Designing an antibody against a DUF1830 domain-containing protein

The surface our antibody covers is mostly a stretch of beta strand, running into a short helix and a loop. It offers exposed backbone, several glutamates, an arginine and a few hydrophobic side chains. It belongs to a DUF1830 domain-containing protein from unclassified Leptolyngbyaceae.

Here is the target: MVIERITCYYANTSSQIQVIRIANVTDWYFERILFPGQRLMFEAPAEAQLEIYANAALINEILCGQLEVRSPETVASPLA

And here is the starting antibody Fv: VH: EVQLVESGGGLVQPGGSLRLSCAASGFDSDSKWMHWVRQAPGKGLEWVASINQITGRTYYADSVKGRFTISADTSKNTAYLQMNSLRAEDTAVYYCARDHKRAGFEYWGQGTLVTVSS VL: DIQMTQSPSSLSASVGDRVTITCRASQSIGNALAWYQQKPGKAPKLLIYSTDRLQSGVPSRFSGSRSGTDFTLTISSLQPEDFATYYCQQTYSVKPTFGQGTKVEIK

In silico complex, binder last:
């Protein structure tokens, strides 16, 4: 089955190292380490929940649909 | 038809306990989260507690942590809020709520009043 | 915790006016912001989720927008039934905090 994917944006705005992962989507493997200030764009299903860990403790669960990168409808150009 | 109905509110003395229930009907289980939100008379909305029914993880506002316990019985489509060591500042209308896809609280009950007074 | 600061605390407007309510998050929350309407004696009603997505059954005169951490609810032409208190809520964290509310009174 083809899972629709969106482009997501997440930034570690804390002073701690974070591990972010997705564990609620079958056969979808995603885990990254983010240092303070580090930002990431990634693909995920909109229904995926992004788990955020700091110091080995879960500190947040975020719906990936709410992290979707949005662009102006009238201009289709990449931005730096 | 989706409905949430709270019950268990009432008058209680400080230090007492109450257990609120939130009975759900008509859900297709698209959302796995249940929430309690309270509103003191004449005041704004305050998030109280949440449970992720898939993982069993629970989350609490600092003002209630250690005194309140959220739980759920998925076989009965019911969430509970056990409130212990009640204080006058806990006086509020308590709403249960359920989100759709964790983007906002789409469904709310009618609220149940809890009054903590001597 | 993420603080949500609403302004104004209250406003008065006439039927047909354009009304704008703002909400500022204390940190980045992406698009994870919802707006609610609450009438006296009633439970809140979800108007907008994910910044600008209109909930089913909500009139199109309601809209939402974002600039950075500043979020705006707009009522394009205020109607008598829009007398209510409006709340924003961040849905970014596991502690989904609300703004303090904005009371809209009809002149």
């Amino acid at each position: 089955m083809v899972i629709e994917r969106i482009t997501c944006y997440y930034a570690n705005t804390s002073s701690q190292i974070q591990v972010i992962r997705i564990a609620n989507v079958t056969d979808w493997y995603f885990e990254r380490i983010l240092f303070p200030g580090q930002r990431l764009m990634f693909e995920a299903p909109a229904e995926a929940q992004l788990e955020i860990y700091a110091n080995a403790a879960l500190i947040n669960e975020i719906l990936c649909g709410q992290l979707e990168v949005r662009s102006p409808e009238t201009v289709a150009s990449p931005l730096a | 038809e989706v409905q949430l109905v709270e019950s268990g509110g009432g008058l209680v003395q400080p230090g007492g306990s109450l257990r609120l229930s939130c009975a759900a009907s008509g859900f297709d289980s698209d959302s796995k989260w249940m929430h309690w939100v309270r509103q003191a008379p004449g005041k704004g909305l305050e998030w109280v507690a949440s449970i992720n029914q898939i993982t069993g993880r629970t989350y609490y506002a600092d003002s209630v942590k250690g005194r309140f316990t959220i739980s759920a019985d998925t076989s009965k489509n019911t969430a509970y809020l056990q409130m212990n060591s009640l204080r006058a500042e806990d006086t509020a209308v308590y709403y249960c709520a359920r989100d759709h896809k964790r983007a906002g609280f789409e469904y709310w009950g009618q609220g149940t009043l809890v009054t903590v007074s001597s | 915790d993420i603080q949500m600061t609403q302004s104004p605390s209250s406003l008065s407007a006439s039927v047909g006016d354009r009304v704008t309510i703002t909400c500022r998050a204390s940190q980045s929350i992406g698009n994870a912001l919802a707006w609610y309407q609450q009438k006296p004696g009633k439970a809140p009603k979800l108007l907008i989720y994910s910044t600008d997505r209109l909930q089913s059954g909500v009139p199109s005169r309601f809209s939402g927008s974002r600039s950075g951490t500043d979020f705006t609810l707009t009522i394009s032409s205020l109607q008598p039934e829009d007398f209510a208190t409006y709340y924003c809520q961040q849905t970014y964290s596991v502690k989904p905090t609300f703004g303090q509310g904005t009371k809209v009174e009809i002149k």

None of these binders has been made or assayed, so every structure and binding effect is a prediction. H: and L: mark the heavy and light chains, and residues without a prefix are the target's. Numbering runs sequentially along each chain. Each round builds on the baseline, the best design so far.

We begin with H:Arg102→Ser and L:Asn31→Tyr. The arginine hydrogen-bonds to the backbone of Glu61, while the asparagine bonds to the backbones of Gln66 and Glu68 and rests against Arg70. The pair gives a poorer predicted binder. The variant cannot be placed reliably on the target, and either substitution could be responsible.

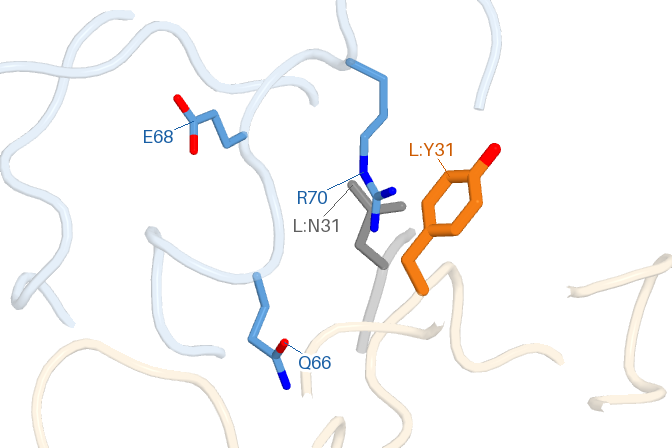
L:Asn31→Tyr near Gln66, Glu68 and Arg70, with the old side chain gray, the new one orange and target residues blue. Only one of the repeated predictions is pictured each time, with dashes for its possible hydrogen bonds; the description keeps to bonds found in a majority of the models.

Next comes L:Tyr92→Val in CDR-L3, where the tyrosine lies against Ile62 and its backbone bonds to Asn60. This is a far poorer predicted binder. Its pose is uncertain, but a small, branched side chain may be unable to replace the broad ring.

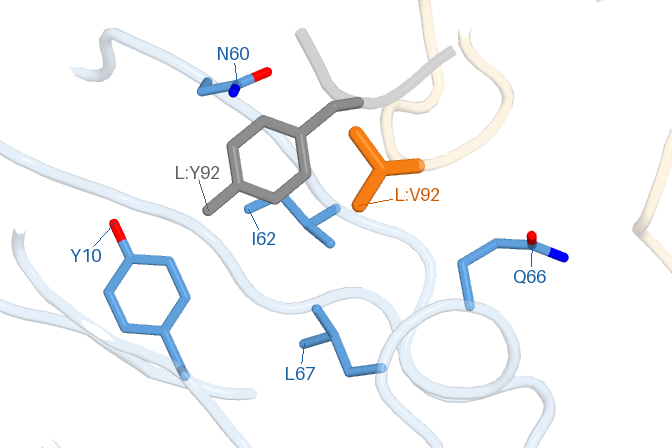
L:Tyr92→Val beside Tyr10, Asn60 and Ile62.

One position along, L:Ser93→Arg replaces a serine that only grazes Asn60. The result is a poorer predicted binder, with no dependable structure to tell us why.

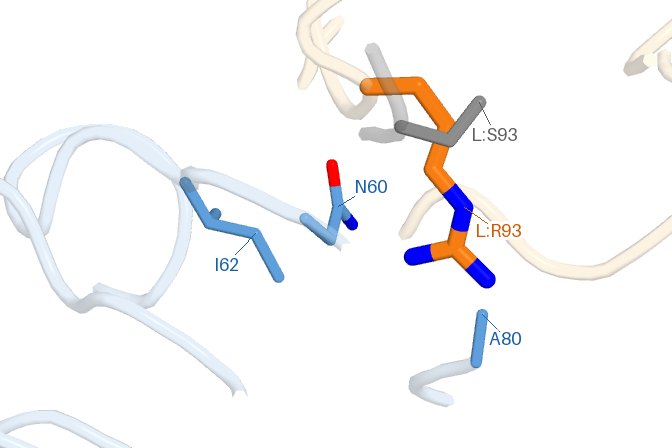
L:Ser93→Arg beside Asn60 and Ile62.

Round four combines H:Tyr59→Ile and L:Arg53→Trp. The tyrosine hydrogen-bonds to Glu61, and the arginine forms a salt bridge with Glu68, close to the like charge of Arg70. We get a poorer predicted binder and keep the starting design. Losing the salt bridge may matter, but the pose is unresolved and the two effects cannot be separated.

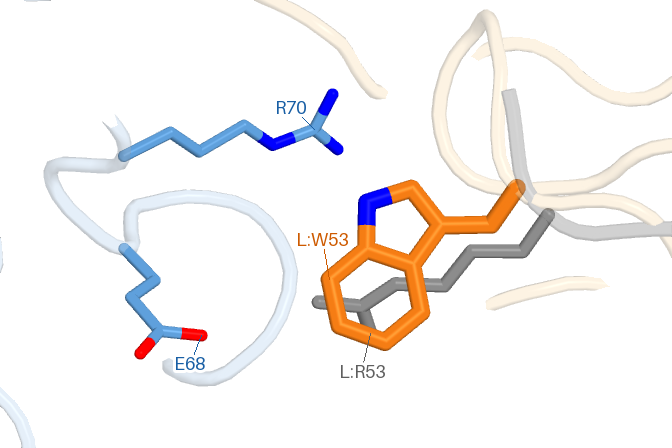
L:Arg53→Trp with Glu68 and Arg70.

In CDR-L1, L:Gly30→Ser adds a small side chain where glycine just brushes Gln66. This makes a better predicted binder and becomes the baseline. The serine hydrogen-bonds to the backbone of Gln66, probably helping to secure the loop against the target's helix.

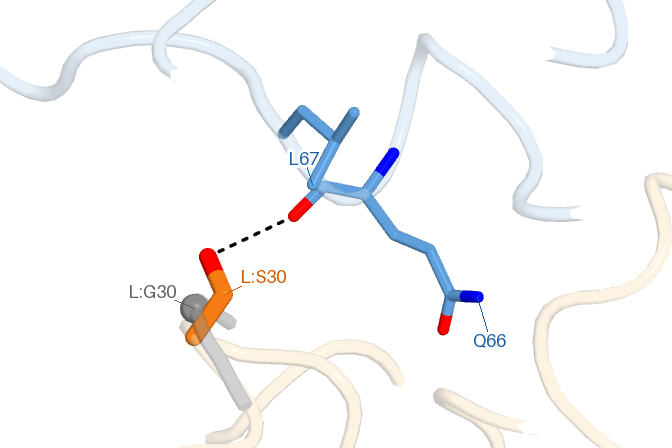
L:Gly30→Ser beside Gln66 and Leu67.

Now take L:Tyr92→His, changing the ring that rests on Ile62. The variant is a poorer predicted binder. The backbone bond to Asn60 survives, but the Ile62 packing goes, as does the bond from L:Ser30 to Gln66. A smaller, more polar ring seems less suited to this hydrophobic neighbor.

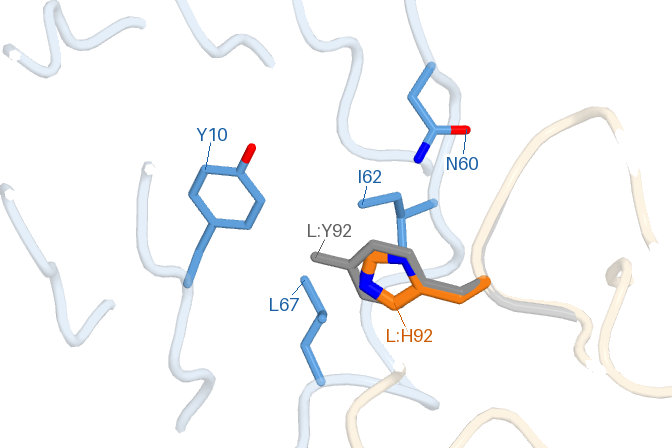
L:Tyr92→His with Tyr10, Asn60 and Ile62.

Round seven pairs H:Tyr59→Phe with L:Ser50→Arg. The tyrosine bonds to Glu61, and the serine bonds through its backbone to Arg70. Together they yield a better predicted binder, and both are carried forward.

The arginine keeps that backbone bond, packs against Gly65 and Gln66, bonds to the Gly65 backbone and forms a salt bridge with Glu68. L:Asn31 also regains a bond to the Glu68 backbone. The phenylalanine, lacking a hydroxyl, merely skims Leu58, and H:Asn52 lets go of Glu61 too. The light-chain gains plausibly outweigh these losses and the repulsion from nearby Arg70, though neither substitution is tested alone.

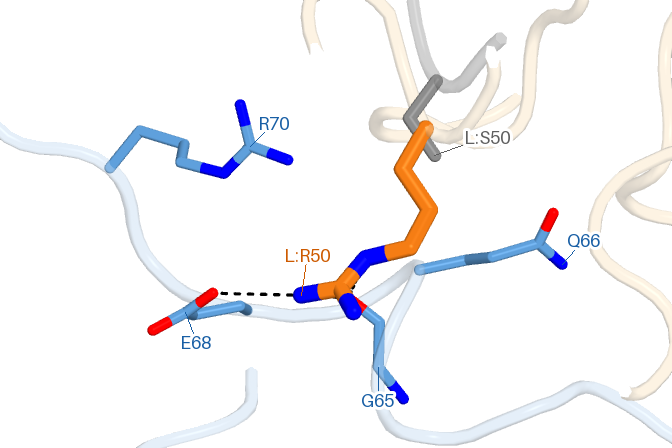
L:Ser50→Arg among Gly65, Gln66, Glu68 and Arg70.

Then come H:Lys101→Leu and L:Arg50→Ser. The lysine lightly touches Gln49 and Leu63, and the arginine makes the contacts we just saw. Out comes a poorer predicted binder. Leucine only grazes Glu47 and Leu63. Serine bonds to Gln66 and Arg70 but offers no salt bridge, and L:Thr91 loses its backbone bond to Gln66. That fits a useful role for the arginine, although the leucine may share the blame.

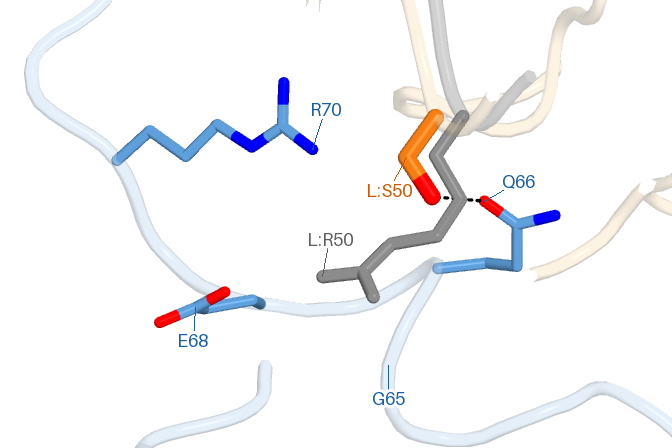
L:Arg50→Ser among Gly65, Gln66, Glu68 and Arg70.

Round nine applies L:Tyr92→Val to the current baseline, where tyrosine still contacts Asn60 and Ile62. Once again we have a far poorer predicted binder. Valine keeps both contacts, while H:Arg57 loses a hydrogen bond to Tyr53. These contacts hardly explain so large a drop, but the ring's bulk may help seat the antibody.

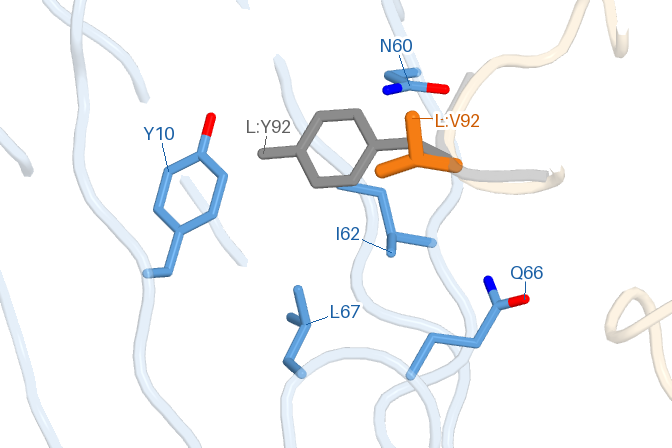
L:Tyr92→Val with Tyr10, Asn60, Ile62 and Leu67.

Consider H:Lys101→Ser with L:Ala32→His. The lysine sits loosely by Gln49 and Leu63, and the alanine packs against Gln66. This combination is a much poorer predicted binder, with no trustworthy pose. Histidine may crowd Gln66, though removing the lysine could also hurt.

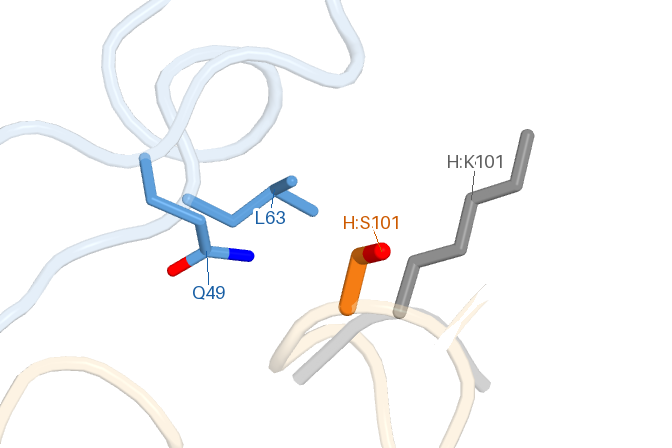
H:Lys101→Ser near Gln49 and Leu63, overlaid on the baseline pose.

Round eleven brings L:Arg50→Pro and L:Tyr92→Asn. The arginine reaches Gly65, Gln66, Glu68 and Arg70, while the tyrosine meets Asn60 and Ile62. A far poorer predicted binder results. Its placement is uncertain, but proline lacks both the charge and a backbone NH, and asparagine lacks the ring, so either could be costly.

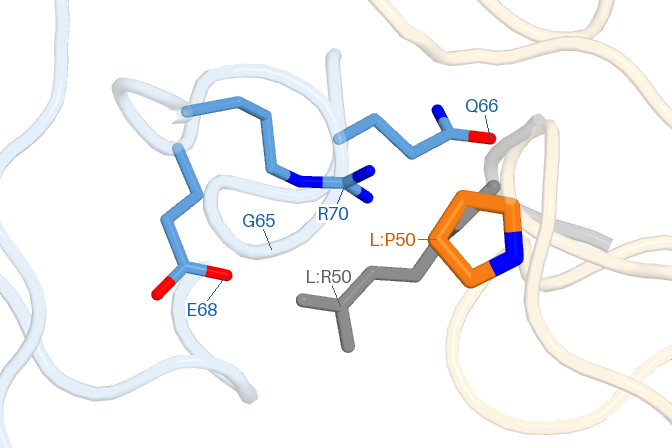
L:Arg50→Pro near Gly65, Gln66, Glu68 and Arg70, overlaid on the baseline pose.

In CDR-H3 we have H:Arg102→Gly and H:Ala103→Leu. The arginine bonds to the Glu61 backbone, and the alanine brushes Leu63 and Gln66. The design is a much poorer predicted binder, and its contacts cannot be read reliably. Glycine may loosen the loop, or leucine may be too bulky.

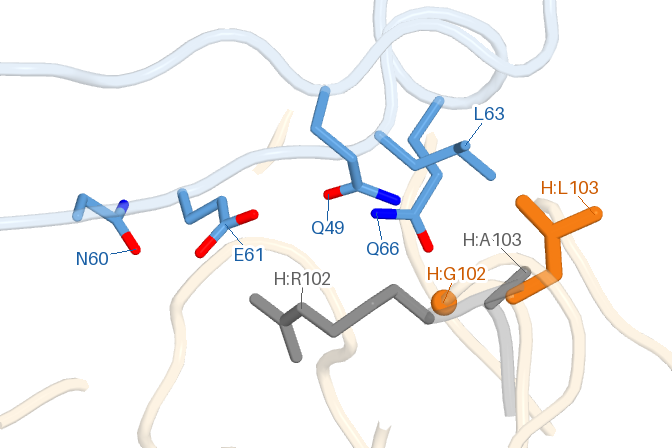
H:Arg102→Gly and H:Ala103→Leu near Glu61, Leu63 and Gln66, overlaid on the baseline pose.

L:Thr91→Ala changes a residue that holds Gln66 through both backbone and side chain. It leaves us with a poorer predicted binder. Only the backbone bond remains, and H:Arg57 loses its bond to Tyr53. The threonine hydroxyl appears to be a useful partner for the glutamine.

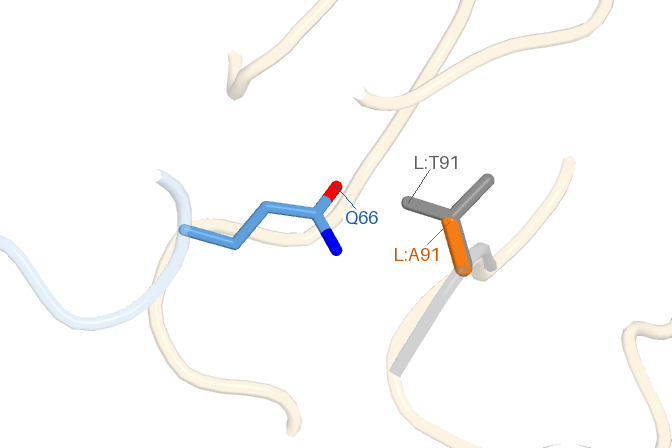
L:Thr91→Ala beside Gln66.

Round fourteen joins H:Lys32→Tyr and H:Ala103→Gly. Both old residues make only glancing contact, the lysine with Asn24 and Gln49, the alanine with Leu63 and Gln66. This is a better predicted binder, and both enter the baseline.

Tyrosine hydrogen-bonds to Asn24, glycine stays in light contact, and H:Asn52 recovers its bond to Glu61. Meanwhile L:Asn31 loses its bond to Glu68, and L:Arg50 loses its Gly65 bond and Glu68 salt bridge. The gain may come from reaching Asn24, from extra room in CDR-H3, or from both.

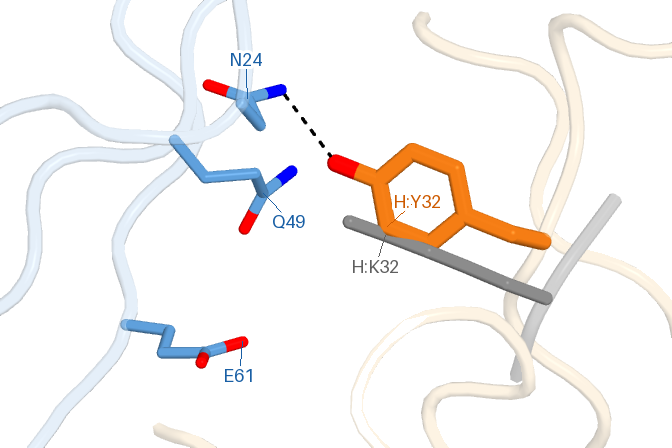
H:Lys32→Tyr with Asn24, Gln49 and Glu61.

Next are H:Trp33→Tyr and L:Arg53→Leu. The tryptophan lies against Glu61, and the arginine pairs with Glu68 near Arg70. They produce a far poorer predicted binder. Tyrosine bonds to Gln49 and Glu61, H:Asn52 reaches Gln49, and L:Arg50 recovers its lost bonds. But leucine only skims Arg70, and L:Ser30 releases Gln66. Apparently the added bonds cannot make up for losing the larger ring, the charge, or both.

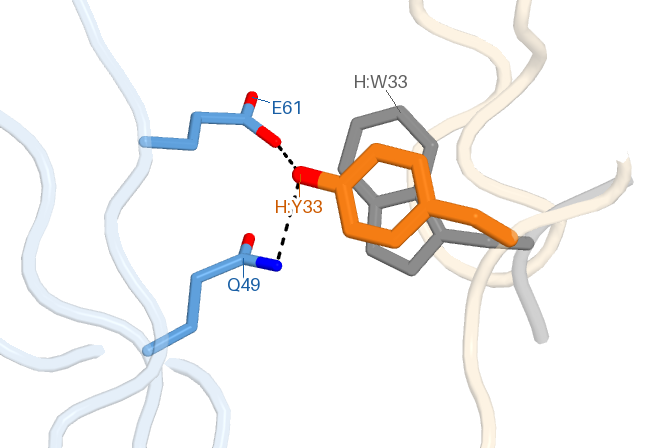
H:Trp33→Tyr beside Gln49 and Glu61.

In CDR-H2, H:Arg57→Ser replaces a residue that forms salt bridges with Glu51 and Glu61, bonds to Tyr53 and leans on Leu58. The variant is a far poorer predicted binder. Serine retains only a faint touch on Leu58, although L:Asn31 regains its Glu68 bond. It is probably too short, and lacks the charge, to engage this acidic patch.

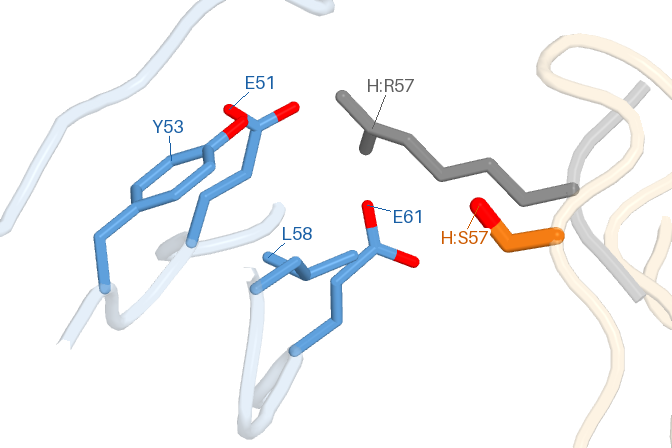
H:Arg57→Ser among Glu51, Tyr53, Leu58 and Glu61.

The best design is therefore that of round fourteen, a far better predicted binder than the start. It carries H:Lys32→Tyr, H:Tyr59→Phe, H:Ala103→Gly, L:Gly30→Ser and L:Ser50→Arg.

Here is its sequence: VH: EVQLVESGGGLVQPGGSLRLSCAASGFDSDSYWMHWVRQAPGKGLEWVASINQITGRTFYADSVKGRFTISADTSKNTAYLQMNSLRAEDTAVYYCARDHKRGGFEYWGQGTLVTVSS VL: DIQMTQSPSSLSASVGDRVTITCRASQSISNALAWYQQKPGKAPKLLIYRTDRLQSGVPSRFSGSRSGTDFTLTISSLQPEDFATYYCQQTYSVKPTFGQGTKVEIK

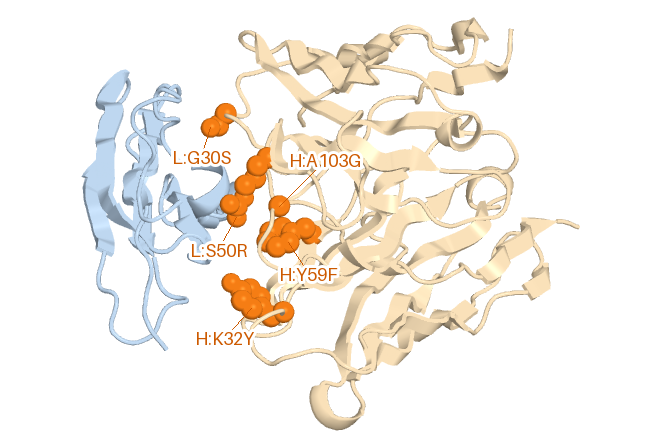
The final complex, with the target pale blue, the binder pale orange and side chains that differ from the start as orange spheres.

So what does this target want? Along the strands, the predictions favor a long, positive side chain at H:Arg57 for Glu51 and Glu61, and a large aromatic at L:Tyr92 against Ile62, with the backbones of L:Tyr92 and L:Val94 holding Asn60. Around Gln66, they favor small hydroxyl-bearing residues at L:Ser30 and L:Thr91.

Paired substitutions give less certain support to L:Arg50 and L:Arg53 near Glu68, the aromatics H:Tyr32, H:Trp33 and H:Phe59, and small residues at L:Ala32 and H:Gly103. The predictions argue against adding bulk at those two small positions, shrinking the ring over Ile62, or removing the arginines that face the target's glutamates.